Substitutions in a nanobody directed at a DUF1330 domain-containing protein

Target, a DUF1330 domain-containing protein: MSSILPNDEALRALASNPDESIVVMLNLLKFRGEEGAQAYGRYMKNVSKILEARGARVVYSGKATELLVGDETWDAIILVEYPSRKVFLEMINSPEYQKAHVDREQGLERTVLYAMSSMGEGERFSK

Starting binder, a nanobody (VHH) of 121 residues: QVQLVESGGGLVQAGGSLRLSCTASGYVSNILYAAWYRQAPGKERELVAAIISPRFTSYADSVKGRFTISRDNTKNTVSLQMDSLKPEDTAVYYCNALIVPSDTGKTDWFWGQGTQVTVSS

The two are predicted to dock like this:
């Protein structure tokens, strides 16, 4: 199956995380050429209603242009905000999302999906 | 009150097949994640297979190609089809699921009591 599916250890950790607050899903996207970008566009069009119905929303999307530092190239980034990890799990488990996901699989050559906890004002990266 | 009940365990010859079922009874709104674990005597419990949906499944390397996890939402059942069984598959198999109860809405983890699978030479 595609390498774009979540690994089991990460899914278990997400599901068992007691944090019920807002989660932001970071998507790094590398498309299968122009046809892949078009397929991903169909996925996003179909999924937008699914997100809205569940209180989720796209809070940022951007095309990558200049790679100023590093050596990994990506085509785009999308940040999707969910009310909770539970809502994300409910969405990906839904029949309507499973139908839409076919276009995501067709669209992506490779991807990264990270669950992110938003930092509060003044919060630091250091321990 | 939600309960998970496993069935389908038993004694089988090596090379044989068994189908385990795990049924969530009570007021069940949704199963968000389900998995089968197993524990052999003297060993730690290990993940065997997990499922969110038909397209989002994973398997331990030791069972890939032999075991298939599936679910039937109309029956609130998670199944494990075990083919080409080996003596090293002998263990107690446990169902584990993250469930949204329809009466409380408070999502929580549930474990079944386990079912014994014994594979003889």

The site on the target is mostly helical. One stretch presents Leu11, Arg12, Ala15 and Ser16, with Asp8 and Glu20 in flanking loops. Another presents Lys86, Leu89, Glu90, Ile92 and Asn93, followed by Gln98, His101 and Glu105. Numbering is sequential along each chain and follows no antibody scheme.

Nothing here is measured: every structure and outcome is a computed prediction. Each step alters the current lead, the best design so far. At first this is the starting nanobody, which cannot be placed on the target with confidence.

Problem 1. Classify the combined effect of L32N, Y33E and F56T on predicted binding as increased, decreased or unchanged.

Solution. Decreased, so the starting design stays. Two CDR1 side chains and one in CDR2 go from hydrophobic or aromatic to polar or charged. This may remove surface that could be buried against the target, but neither design has a reliable pose, and no single substitution can be blamed.

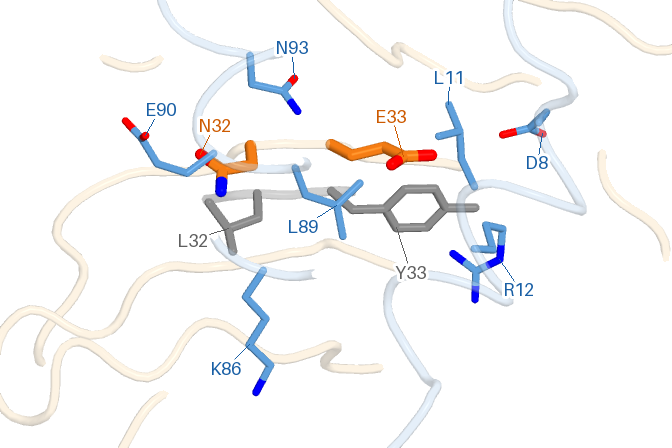
Y33E and L32N near the target's Leu11, Arg12 and Leu89, with old side chains in gray, new ones in orange and target residues in blue. The close-ups each come from a single predicted structure, whose polar contacts are dashed; the text counts only contacts that most of the models share.

Problem 2. Is F56Y predicted to strengthen or weaken binding?

Solution. Neither; predicted binding stays about the same. In CDR2, Tyr56 lies against the target's Leu5, Pro6 and Asp8 and hydrogen bonds to the backbone of the last two. The original phenylalanine has no dependable contacts for comparison. The new contacts bring no evident advantage, and Phe56 stays.

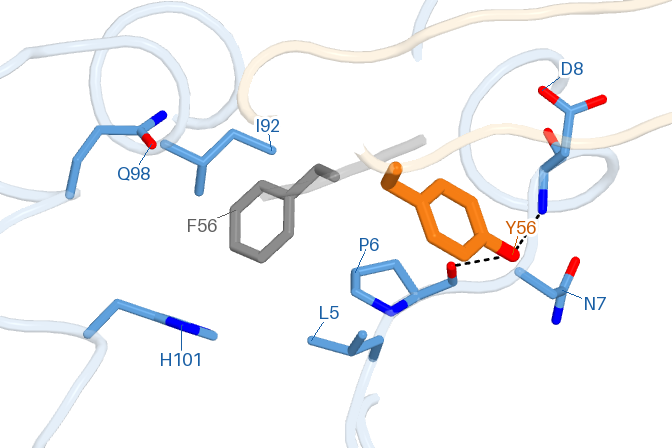
F56Y beside the target's Leu5, Pro6 and Asp8.

Problem 3. Would you expect S53T to leave the target bound more firmly than the current lead does?

Solution. No, about as firmly, according to the prediction. Threonine keeps the hydroxyl at this CDR2 position, adds a methyl group and touches the target's Gln98. So small a change seems to matter little, and it is not carried forward.

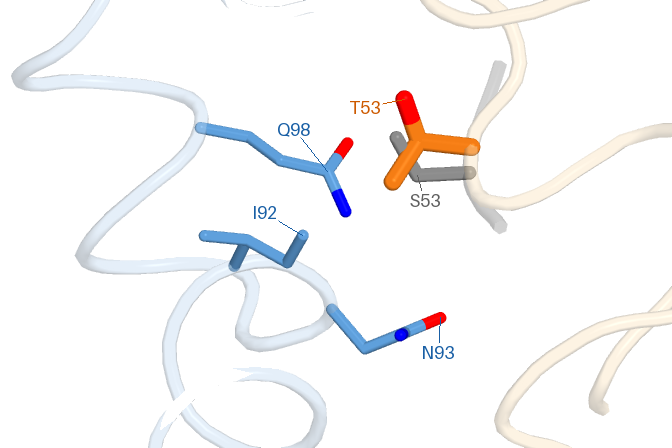
S53T with the target's Ile92, Asn93 and Gln98.

Problem 4. Does the variant with L32M, I52F and L98T hold on to the target more tightly?

Solution. Seemingly not; its predicted grip loosens, and it is dropped. CDR1 receives a more flexible side chain, CDR2 a bulkier one and CDR3 a smaller, more polar one. With no trustworthy pose before or after, contacts cannot explain the loss.

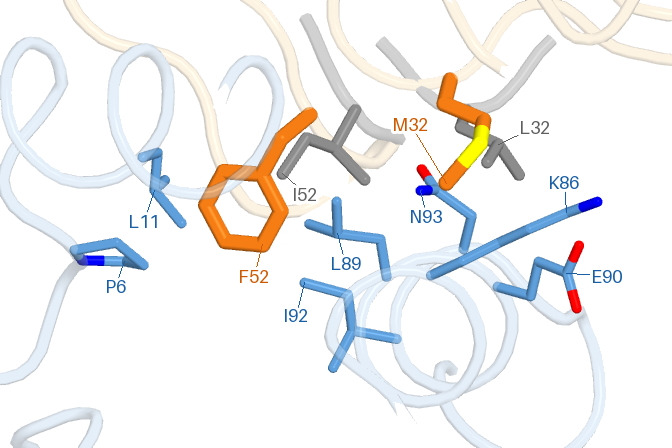
I52F and L32M near the target's Leu11, Leu89, Glu90 and Ile92.

Problem 5. Is the L32E variant worth pursuing for binding?

Solution. No, it is predicted to bind worse. Its placement is as uncertain as the lead's, but this time position 32 changes alone. The result suggests that a carboxylate suits this part of CDR1 less well than the hydrophobic leucine, which stays.

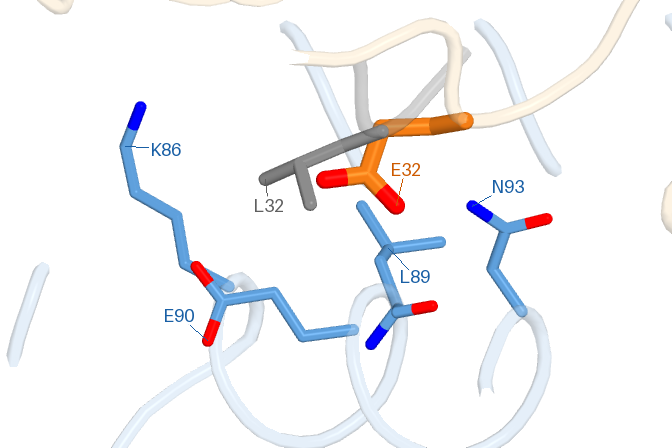
L32E near the target's Lys86, Leu89, Glu90 and Asn93.

Problem 6. How should the T107E variant be ranked against the current lead in binding the target?

Solution. Far above it in predicted binding, and it becomes the current lead. The nanobody now has a well-defined pose, in which Glu107 of CDR3 rests against the target's Lys86 and forms a salt bridge with it. Glutamate has a reach and a charge that threonine lacks. It also comes near the target's negatively charged Glu20, but the attraction apparently outweighs that repulsion.

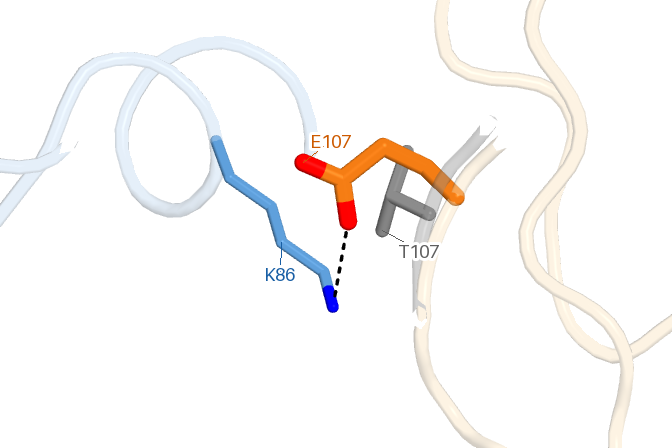
T107E beside the target's Lys86.

Problem 7. Classify the effect of L32P on predicted binding as increased, decreased or unchanged.

Solution. Greatly decreased, so Leu32 is retained. In the lead it packs against the target's Leu89 and Glu90, whereas the proline variant has no settled position. Proline is shorter and constrains the backbone, so it probably gives up that packing and may distort CDR1. The nearby target Glu90 could also explain the poor showing of glutamate in step 5.

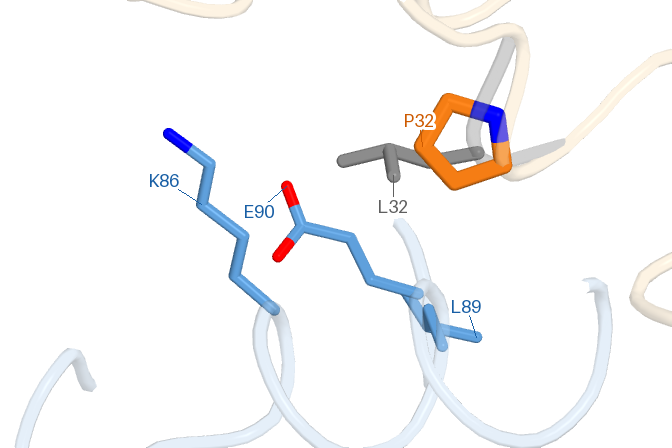
L32P laid onto the earlier design's pose, with the target's Lys86, Leu89 and Glu90.

Problem 8. Are R55Y, F56L and W109F together predicted to strengthen or weaken binding?

Solution. They are predicted to strengthen it, and all three enter the current lead. In CDR2, Tyr55 keeps arginine's contact with the target's His101 but gives up a salt bridge to Glu105. Leu56 touches the target's Pro6, whereas phenylalanine reaches its Leu11, Ile92 and Leu113. In CDR3, Phe109 covers the target's Arg12, Ala15 and Ser16, just as the larger tryptophan does.

Elsewhere, the binder's Glu107 is no longer close to the target's Glu20. Relief of that repulsion may contribute, but the gain cannot be assigned to any one substitution.

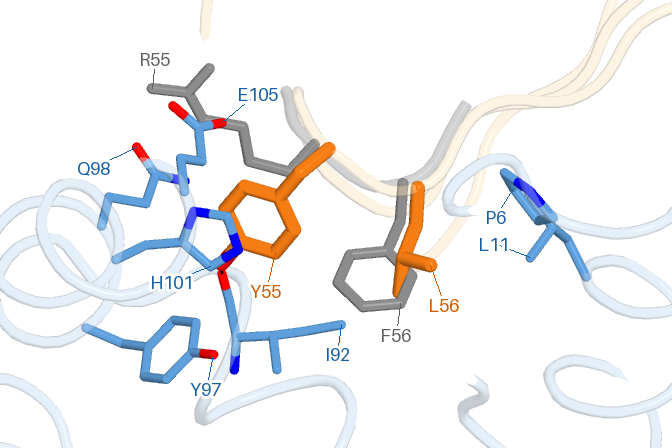
R55Y and F56L among the target's Pro6, Leu11, Ile92, His101 and Glu105.

Problem 9. Would you expect E107T to leave the target bound more firmly than the current lead does?

Solution. No, far less firmly in the prediction, and Glu107 stays. Threonine still hydrogen bonds to the target's Lys86, but the salt bridge and packing disappear. Together with step 6, this suggests that a neutral hydrogen bond cannot replace the charge pair.

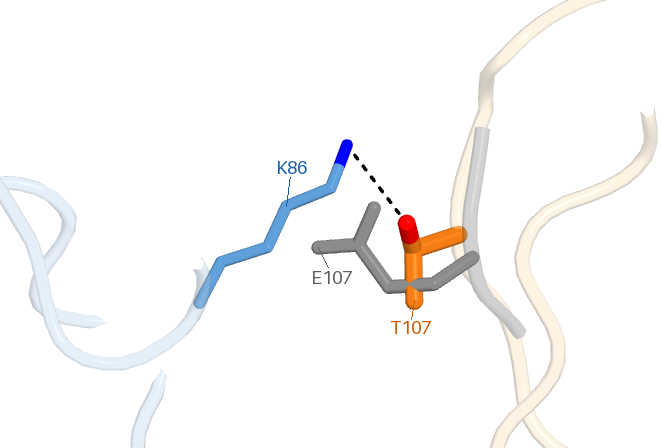
E107T beside the target's Lys86.

Problem 10. Does the A50D variant hold on to the target more tightly?

Solution. Seemingly yes; predicted binding improves, and Asp50 joins the current lead. Alanine at this CDR2 position only grazes the target's Leu11. Aspartate packs against it, and the binder's Leu56 now reaches it too. Fuller coverage of that leucine is a plausible reason, although a charged residue is an unusual partner for it. The target's Arg12 is nearby and might make the charge easier to accommodate, but no salt bridge is seen.

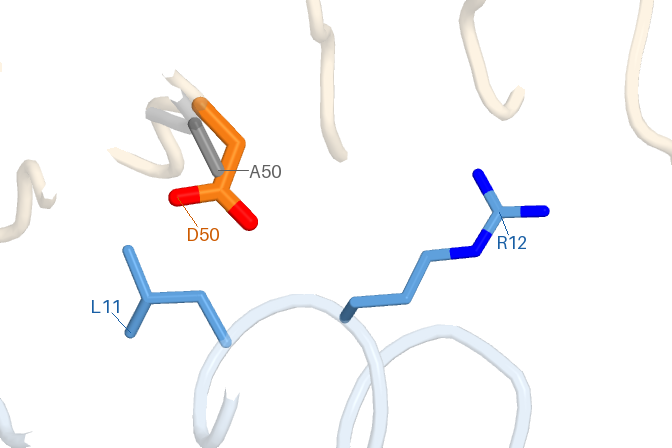
A50D with the target's Leu11 and Arg12.

Problem 11. Is the L98I variant worth pursuing for binding?

Solution. No, its computed binding is worse, and Leu98 stays in CDR3. Leucine touches the target's Ala15, and isoleucine adds Ser16. The binder's Ser53, Tyr55 and Leu56 also gain contacts, with the target's Ile92, Gln98 and Phe88 respectively. However, binder Leu32 loses target Glu90, and binder Phe109 loses target Ala15. Branching closer to the backbone may shift the interface, trading useful contacts for less useful ones.

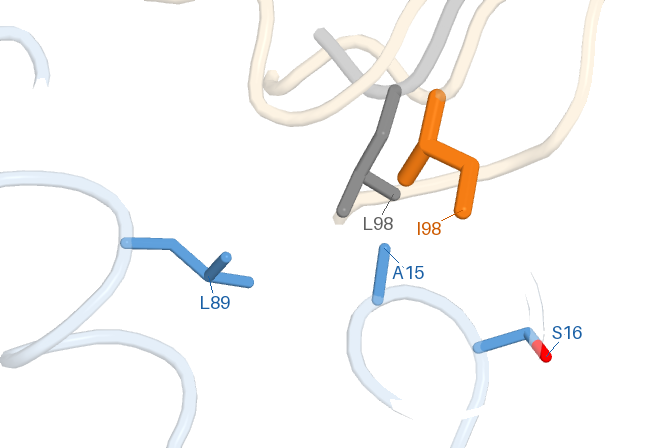
L98I with the target's Ala15, Ser16 and Leu89.

Problem 12. How should the F109H variant be ranked against the current lead in binding the target?

Solution. Far below it in the prediction, so it is discarded. Phenylalanine spans the target's Arg12, Ala15 and Ser16, while histidine reaches only Ser16. The binder's Glu107 is also near the target's Glu20 again. The smaller, more polar ring appears unable to cover this helix face.

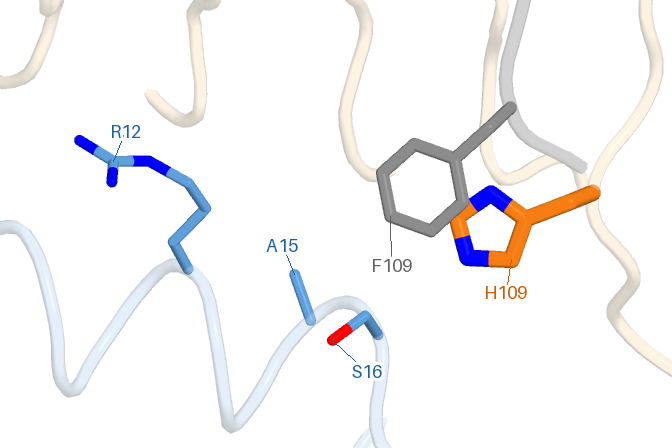
F109H with the target's Arg12, Ala15 and Ser16.

Problem 13. Classify the effect of L98D on predicted binding as increased, decreased or unchanged.

Solution. Sharply decreased, and the lead stands. Leu98 makes a nonpolar contact with the target's Ala15, and with aspartate there the complex can no longer be modelled reliably. Burying a carboxylate against a methyl group would strip away its water with little in return, which is a likely cause.

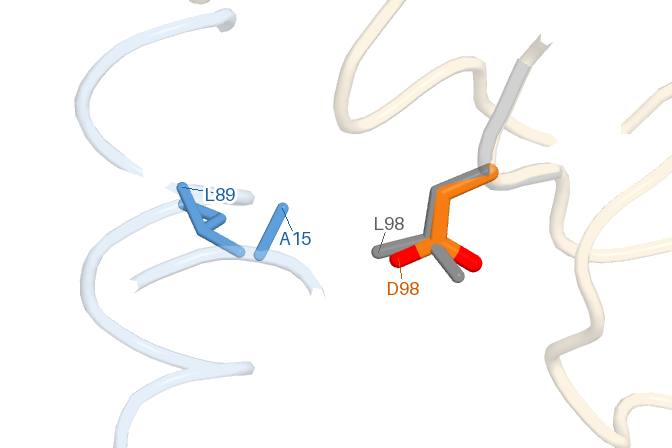
L98D laid onto the earlier design's pose, with the target's Ala15 and Leu89.

Problem 14. Is F109I predicted to strengthen or weaken binding?

Solution. It is predicted to weaken it greatly, so Phe109 remains. The ring's packing across the target's Arg12, Ala15 and Ser16 gives way to an uncertain pose. Hydrophobicity alone seems insufficient. Tryptophan and phenylalanine both cover this patch, while histidine and isoleucine fare badly, which points to a need for a broad, largely nonpolar ring.

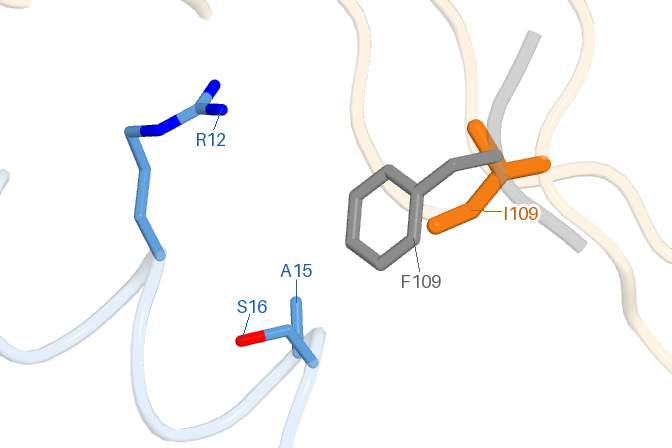
F109I with the target's Arg12, Ala15 and Ser16.

Problem 15. Would you expect I52V to leave the target bound more firmly than the current lead does?

Solution. No, predicted binding is about as firm, and Ile52 is kept in CDR2. Both side chains nestle among the target's Leu11, Leu89 and Ile92, and a backbone hydrogen bond to its Asn93 persists. Valine is also branched and hydrophobic, so isoleucine's extra carbon appears dispensable.

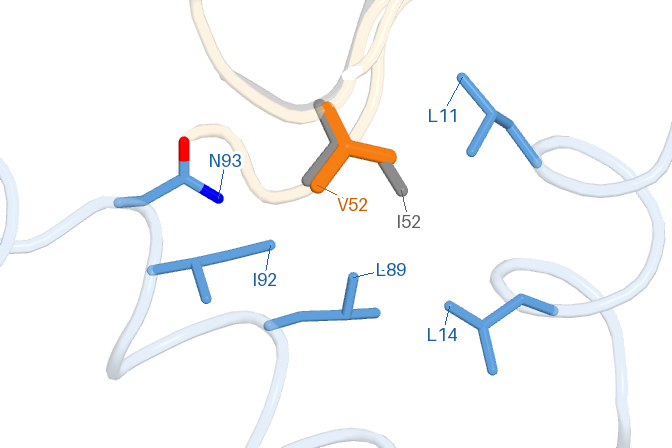
I52V among the target's Leu11, Leu14, Leu89, Ile92 and Asn93.

Problem 16. Does the variant with L32Q, Y33K and K106Y hold on to the target more tightly?

Solution. Seemingly not; its predicted grip loosens greatly, and it is set aside. In the lead, Leu32 meets the target's Leu89 and Glu90, Tyr33 covers the target's Leu11, Arg12 and Ala15, and Lys106 of CDR3 forms a salt bridge with the target's Glu20. The variant has no dependable pose. Poorer hydrophobic packing, a lysine near the target's Arg12 and the missing charge pair could all contribute, and their shares cannot be separated.

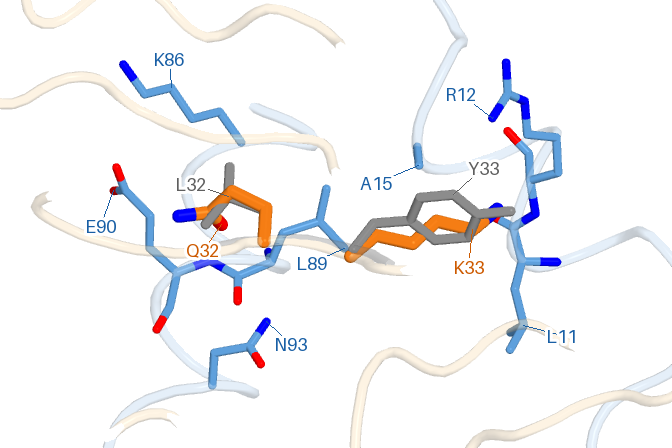
Y33K and L32Q laid onto the earlier design's pose, with the target's Leu11, Arg12, Ala15, Leu89 and Glu90.

The best design overall is the one from step 10, carrying A50D, R55Y, F56L, T107E and W109F. It is predicted to bind far better than the starting nanobody, through a confidently modelled interface.

Final sequence: QVQLVESGGGLVQAGGSLRLSCTASGYVSNILYAAWYRQAPGKERELVADIISPYLTSYADSVKGRFTISRDNTKNTVSLQMDSLKPEDTAVYYCNALIVPSDTGKEDFFWGQGTQVTVSS

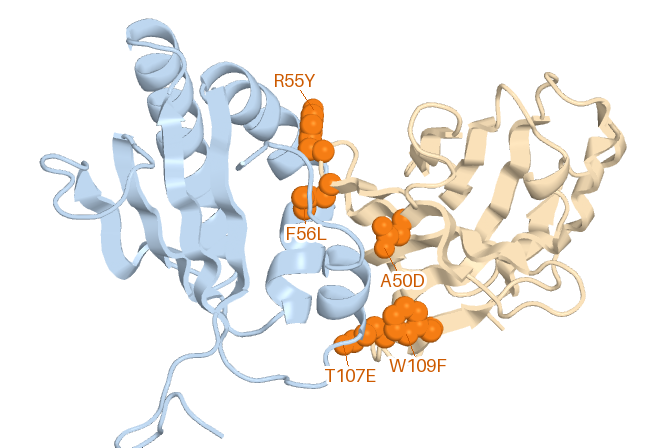
The whole final complex, with the target in pale blue, the binder in pale orange and the side chains that differ from the start as orange spheres.

Against this target, the predictions most clearly favor three features of the binder's CDR3: glutamate at 107 to pair with the target's Lys86, a broad nonpolar ring at 109 over the target's Arg12, Ala15 and Ser16, and leucine at 98 against that same alanine.

In CDR1 and CDR2 they favor leucine at 32 beside the target's Leu89, aspartate over alanine at 50, and either isoleucine or valine at 52 among the target's Leu11, Leu89 and Ile92. The binder's Tyr55 and Leu56 are supported only as part of a group; in the final model the former lies on the target's His101 and Glu105 and the latter on its Leu11. The binder's Tyr33 and Lys106 look worth keeping, though neither is changed alone. The framework adds untested hydrogen bonds, from Tyr37 to the target's Arg12 and from Arg71 to the target's Asn93.

The predictions disfavor glutamate or proline at binder position 32, aspartate or even isoleucine at 98, threonine at 107, and histidine or isoleucine at 109. On the whole they favor preserving the charge pair and the well-fitted nonpolar packing over simply adding contacts.